User: The target is a cupin domain-containing protein from a Spirochaetaceae bacterium: MKSNEIPSFFTVHDLHSETLENGVQRGIFNAPGFQFLEYRFAPGAIFPVHSHEANEQMGLVLEGSIEMTIGDESRELSPGDYYYIPRGVPHGVKTLDKPVRVLDLFSPPREDLKR

The starting antibody Fv is: VH: QVQLQQPGAELVKPGASVKLSCKASGYNVAHYQMNWVKQRPGQGLEWIGNVFKADGRINYNEKFKNKATLTVDTSSSTAYMQLSSLTSDDSAFYYCVRMGRTPKAYWGQGTLVTVSA VL: EIVMTQAAPSVPVTPGESVSISCRSSKSLVTPKGTIYLNWFLQRPGQSPQLLIYRLSDRASGVPDRFSGSGSETAFTLRTSRVEAEDVGVYYCMQNFELPYTFGSGTKLELK

In silico complex, binder last:
């Protein structure tokens, strides 16, 4: 197994792009201390409530709007809005009638997404 | 089903301290904010503060910053509020409350603290 | 801190009446996105408070649709369209727009 160089300049989906079961597209960038994911959602997508025991997460809405629920808090987020999710805290995302792009940051990187 | 269980009453002497418990069941107490609320007879509700154990956030109402100390013990699934230097003004019901900006709020039954010589 | 004012300490009611309870805030509770973080609680005699309305006008889980909330930036109203005996108690408005969270002084619905 050989490690690859981490590029200084990139578009995440050009490095790695995959389509999930529900049609959501995910781009992945891995660095030693953090990980970026860029998600593209079709309208009406739902990410059910889930948690990340080992990772804290930060995100940014790039396009469209989402309803984000974190623990007992819930907000509609628009482009330019950020969110922060501590380790282990349940959270879920809904989209409605518009395409959505979201950038998520994880630290440390999620082990299941090192590829 | 989320439940918050509090003792019904505490009788304490002036100048002493008391540590009120709030046993949470049906969820992980570390993953949601726990709030505390005071209600004296003939008075309204006052928010004391809250704890979000997941990131260590503790917020106090300035009125209670030197009176109350809030903690959460994840291993026993119990939130605590210690009240210090008790006076008759501290005689009240004290509620633990899991609440936020969602359709549900969960209140304990409240502990009646009576400060009496 | 934000002061929440409920001018009427009590309202006598007859079952079946419609009733409104008012609350005012010393500061706008509107976020830049237009959301208003104003809540209503009911405390029935001998019970803990119960959430009725959150985010100005959204009913909490299990709350009958005869309860509705409305308002503007600093003036808020809870309305119940047909009072039932179980609606007797003290109604509190509460803001969770900014810390410290604050409650109104309460308005008691009493059978006349």
């Amino acid at each position: 197994m050989k490690s690859n160089e981490i590029p200084s300049f990139f578009t995440v989906h050009d490095l790695h792009s995959e389509t999930l079961e529900n049609g959501v597209q995910r781009g992945i960038f891995n660095a030693p201390g953090f990980q970026f994911l860029e998600y593209r959602f079709a309208p009406g997508a739902i990410f059910p409530v889930h948690s990340h025991e080992a990772n804290e997460q930060m995100g940014l809405v790039l396009e469209g709007s989402i309803e984000m629920t974190i623990g007992d808090e819930s907000r509609e987020l628009s482009p330019g809005d950020y969110y922060y999710i501590p380790r282990g805290v349940p959270h879920g995302v809904k989209t409605l009638d518009k395409p959505v792009r979201v950038l998520d940051l994880f630290s440390p990187p999620r082990e299941d997404l090192k590829r | 089903q989320v439940q918050l269980q509090q003792p019904g009453a505490e009788l304490v002497k002036p100048g002493a301290s008391v540590k009120l418990s709030c046993k949470a069941s049906g969820y992980n107490v570390a993953h949601y904010q726990m709030n505390w609320v005071k209600q004296r007879p003939g008075q309204g509700l006052e928010w004391i503060g809250n704890v979000f154990k997941a990131d260590g956030r503790i917020n106090y109402n300035e009125k209670f910053k030197n009176k109350a100390t809030l903690t959460v013990d994840t291993s026993s699934s119990t939130a605590y509020m210690q009240l210090s230097s008790l006076t008759s003004d501290d005689s009240a019901f004290y509620y633990c409350v899991r609440m936020g900006r969602t359709p549900k709020a969960y209140w304990g039954q409240g502990t009646l603290v009576t400060v009496s010589a | 801190e934000i002061v929440m004012t409920q001018a009427a300490p009590s309202v006598p009611v007859t079952p079946g009446e419609s009733v409104s309870i008012s609350c005012r805030s010393s500061k706008s509770l509107v976020t830049p996105k237009g959301t208003i973080y104003l809540n209503w609680f009911l405390q029935r005699p001998g019970q803990s408070p119960q959430l009725l309305i959150y985010r100005l006008s959204d009913r909490a889980s299990g709350v009958p649709d005869r309860f509705s909330g409305s308002g503007s930036e600093t003036a808020f109203t809870l309305r119940t369209s047909r009072v039932e005996a179980e609606d007797v108690g003290v109604y509190y408005c509460m803001q969770n727009f900014e810390l410290p969270y604050t409650f109104g002084s309460g308005t008691k619905l009493e059978l006349k």

Where do they meet?

Model: Every structure and outcome here is a computed prediction, not a measurement. Numbering runs sequentially along each chain; H: and L: mark the antibody's heavy and light chains, and unprefixed residues are the target's.

The site centers on two target loops. At one, H:Y32, H:R98, H:R101 and H:T102 gather around D72. At the other, H:H31 lies against G88, V89 and P90, while H:F52 and H:A54 touch P86. Off to the side, L:K33 hydrogen-bonds to S78.

User: What does H:H31R+H:Y32F do in the first round?

Model: Predicted binding is about the same, so the start remains the incumbent. In CDR-H1, arginine keeps histidine's hydrogen bond to the G88 backbone and adds a salt bridge to E53, but loses V89. Phenylalanine covers G71, D72 and P90 as tyrosine does, suggesting the ring matters more than the hydroxyl.

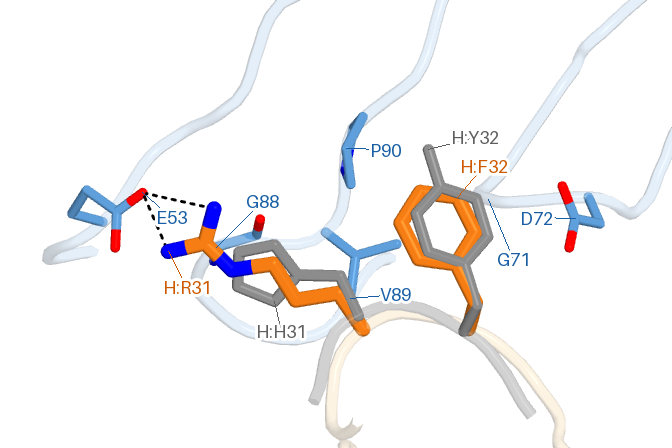
H:H31R+H:Y32F near E53, G71, D72 and G88–P90, with old side chains gray, new ones orange and target residues blue. Each close-up shows one of several predicted models, with close polar atoms joined by dashes; only those that persist from model to model count as bonds in the text.

User: And H:Y32V+H:T102R?

Model: The pair is far less likely to bind, by the model, and is dropped. Both original residues rest against D72, and the variant has no reliable placement. Losing the ring or crowding CDR-H3 with arginine could each be responsible.

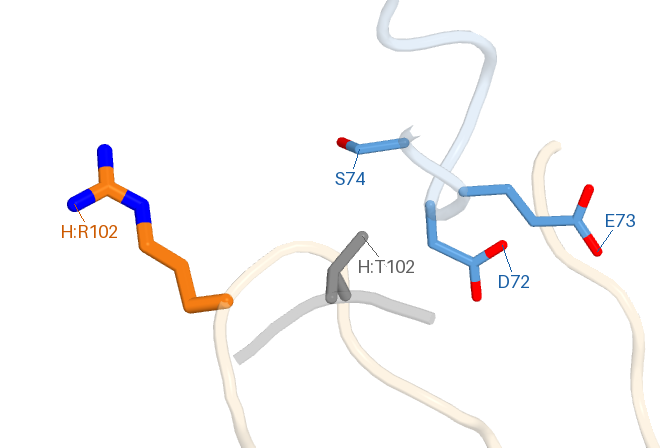
H:T102R beside D72, E73 and S74.

User: What about H:G100N?

Model: Predicted affinity is much lower, so glycine stays. This CDR-H3 residue only grazes D72 and E73, yet asparagine leaves the model unsure how the proteins fit together. The loop may need glycine's small size or backbone freedom.

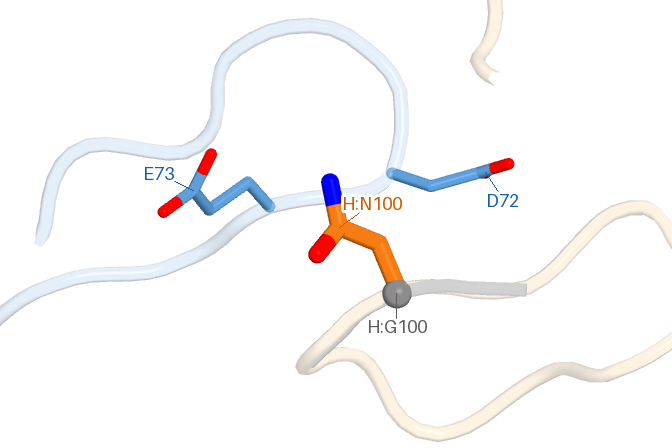
H:G100N near D72 and E73.

User: How does H:Q33H+H:R101N fare?

Model: Predicted binding is stronger, making this the incumbent. In CDR-H1, where glutamine has no lasting contact, H:H33 hydrogen-bonds to D72 through backbone and side chain and leans on E73. In CDR-H3, H:N101 keeps the backbone pairing with D72, adds a hydrogen bond to the S74 backbone and removes a positive charge near R75. These gains apparently outweigh the lost H:R98 salt bridge to D72, though neither edit can be credited alone.

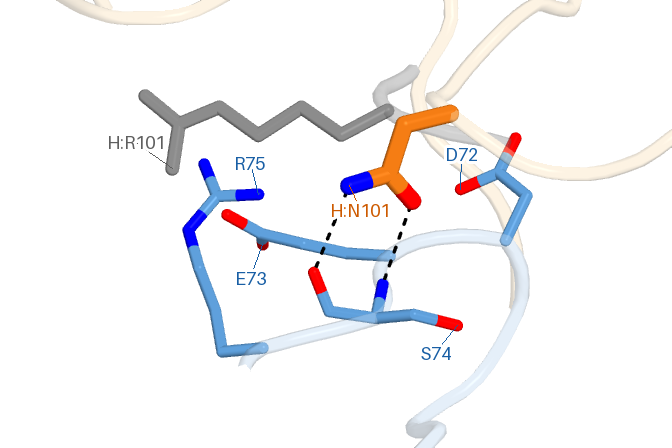
H:R101N alongside D72, E73, S74 and R75.

User: What happens with L:Y101L?

Model: Predicted affinity is lower, and the edit is discarded. Neither residue at this CDR-L3 position steadily touches the target, although the L:K33 hydrogen bond to S78 disappears. The tyrosine may support neighboring loops.

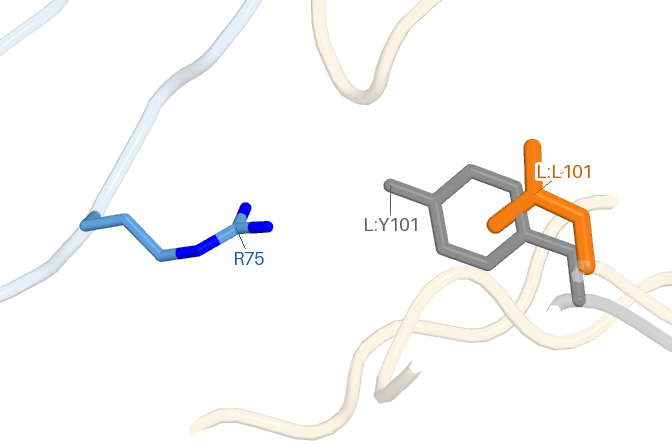
L:Y101L with target residue R75.

User: And L:T35V?

Model: Predicted binding hardly changes, so the incumbent stands. Valine has threonine's shape without its hydroxyl, and this CDR-L1 position loses its hydrogen bond to E76. That bond seems dispensable here.

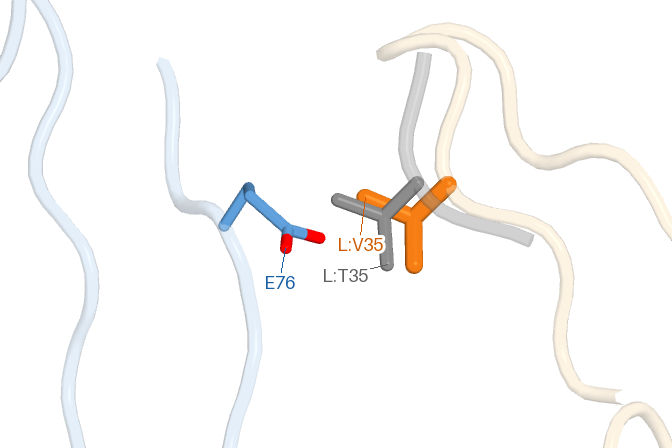
L:T35V near E76.

User: What does H:G100N do on this incumbent?

Model: Again the design is much less likely to bind, by the model, and is set aside. Glycine just brushes D72, while asparagine gives no dependable pose. The same result in two backgrounds supports a need for glycine.

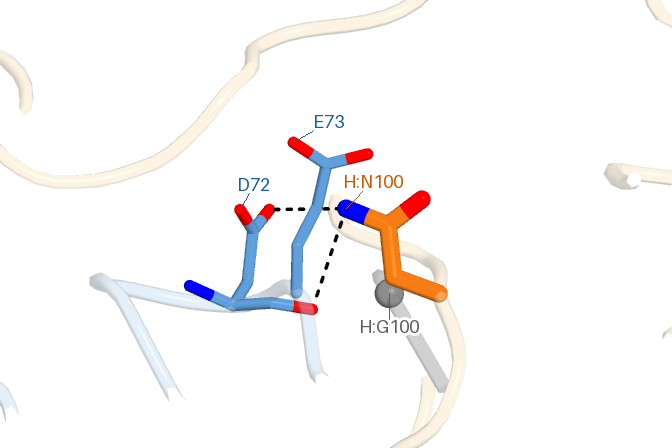
H:G100N beside D72 and E73.

User: What about H:D55N?

Model: Predicted affinity is higher, and the edit is carried forward. Both residues at this CDR-H2 position only skim Y84 and P86, so the contacts don't explain the gain. Shedding a negative charge may suit a site rich in acidic residues.

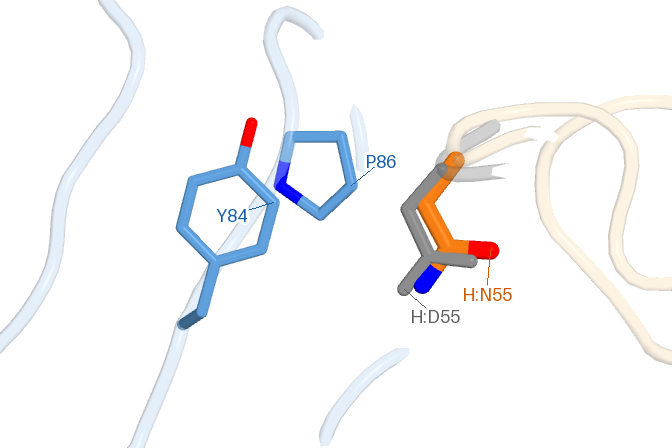
H:D55N near Y84 and P86.

User: And H:P103D?

Model: This design is more likely to bind, by the model, and becomes the incumbent. Neither proline nor aspartate holds a contact with the target. However, the H:G100 backbone now hydrogen-bonds to D72, and L:T31 packs against and hydrogen-bonds to E76. Replacing the rigid proline plausibly lets CDR-H3 settle differently.

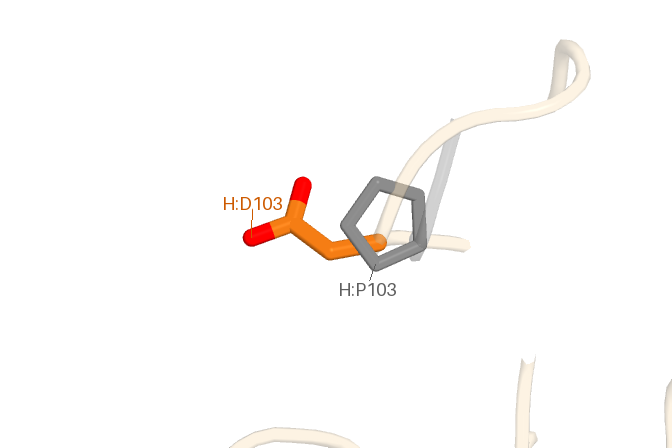
H:P103D, with no target residue close enough to draw.

User: What comes of H:H31Y?

Model: Predicted affinity stays about level, and histidine is retained. Tyrosine covers G88, V89 and P90 but gives up the hydrogen bond to the G88 backbone. Together with the arginine variant, this suggests the position accepts various large side chains.

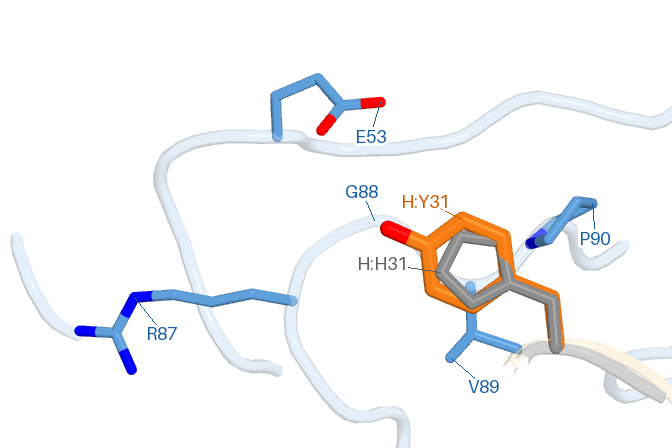
H:H31Y among E53, R87, G88, V89 and P90.

User: And H:A54L?

Model: Predicted binding is far weaker, so alanine stays. In CDR-H2, leucine reaches V89 as well as P86, and L:K33 gains a salt bridge to D81. But H:G100 loses its bond to D72, and L:T31 lets go of E76. The extra bulk probably shifts the whole antibody.

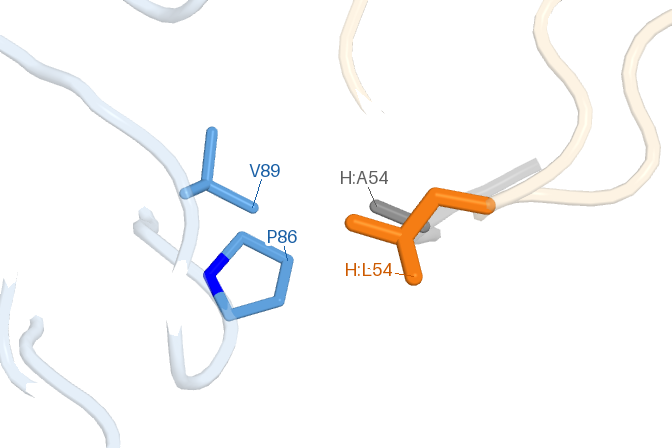
H:A54L against P86 and V89.

User: What does H:N101D do?

Model: It makes predicted affinity much lower and is not kept. Aspartate preserves the bonds to the D72 and S74 backbones and forms a salt bridge with R75, but no longer packs against S74. As in the previous round, L:K33 pairs with D81 while the H:G100 and L:T31 contacts vanish. A negative charge may sit poorly beside D72 and E73.

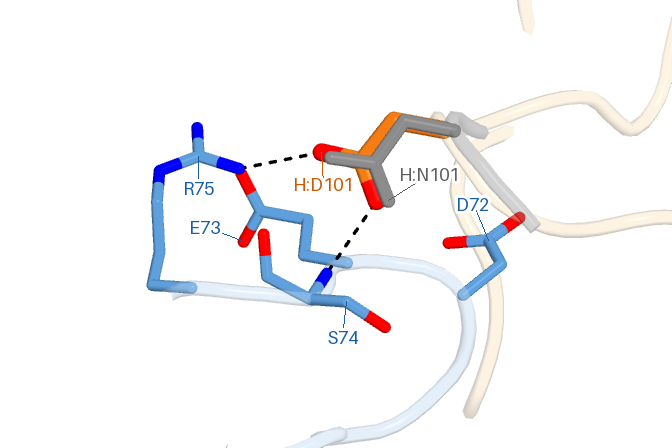
H:N101D beside D72, E73, S74 and R75.

User: What about H:N101K+H:T102K?

Model: By the model, binding is far less likely, and the incumbent holds. The original pair fits closely along D72–S74, whereas the lysines yield no trustworthy pose. Charge alone is a doubtful explanation, since the start accommodates H:R101. Both variants that lengthen H:T102 lose their pose, but each includes another edit.

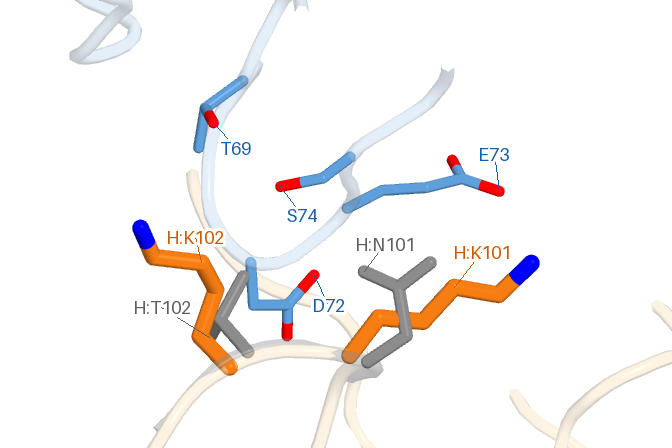
H:N101K+H:T102K near T69, D72, E73 and S74.

User: And L:K33R?

Model: Predicted binding is essentially unchanged, so lysine remains. In this incumbent's CDR-L1, either residue hydrogen-bonds to E76 through its own backbone and lies against E76 and L96. Arginine adds a salt bridge to D97 while L:T35 loses its bond to E76, possibly an even trade.

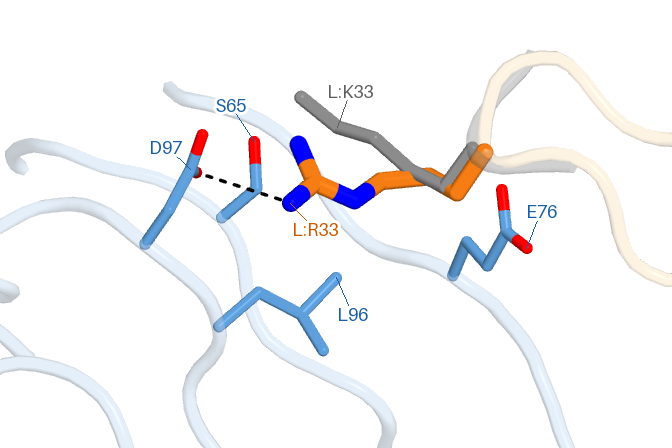
L:K33R with S65, E76, L96 and D97.

User: Which design is best overall?

Model: The one carrying H:Q33H+H:D55N+H:R101N+H:P103D. Its predicted binding is far stronger than the start's, and its interface is modelled with confidence: VH: QVQLQQPGAELVKPGASVKLSCKASGYNVAHYHMNWVKQRPGQGLEWIGNVFKANGRINYNEKFKNKATLTVDTSSSTAYMQLSSLTSDDSAFYYCVRMGNTDKAYWGQGTLVTVSA VL: EIVMTQAAPSVPVTPGESVSISCRSSKSLVTPKGTIYLNWFLQRPGQSPQLLIYRLSDRASGVPDRFSGSGSETAFTLRTSRVEAEDVGVYYCMQNFELPYTFGSGTKLELK

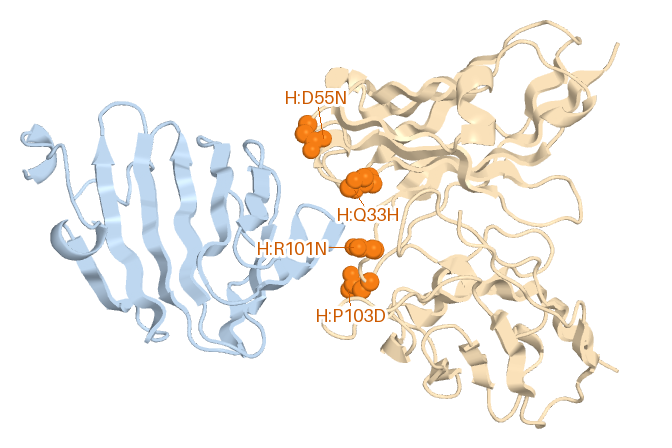
The whole final complex, with the target pale blue, the binder pale orange and side chains that differ from the start as orange spheres.

User: What does this target want from a binder?

Model: The predictions favor a close, hydrogen-bonded fit around D72–S74: histidine at H:33, glycine at H:100 and a neutral amide at H:101, flanked by an aromatic ring at H:32 and probably a compact residue at H:102. Just off the interface, they prefer asparagine at H:55, aspartate over proline at H:103, and tyrosine at L:101.

The P86–P90 loop accepts several large side chains at H:31 but favors a small one at H:54. Along the strands, L:T31, L:K33 and L:T35 meet E76, while H:R57 and L:R55 form salt bridges with E73 and E67, though no round edits those arginines.

Avoid bulk at H:54 or H:100 and a negative charge at H:101, and be wary of long basic side chains at H:102. An added salt bridge is not enough by itself: variants reaching E53, R75, D81 or D97 bring no predicted gain.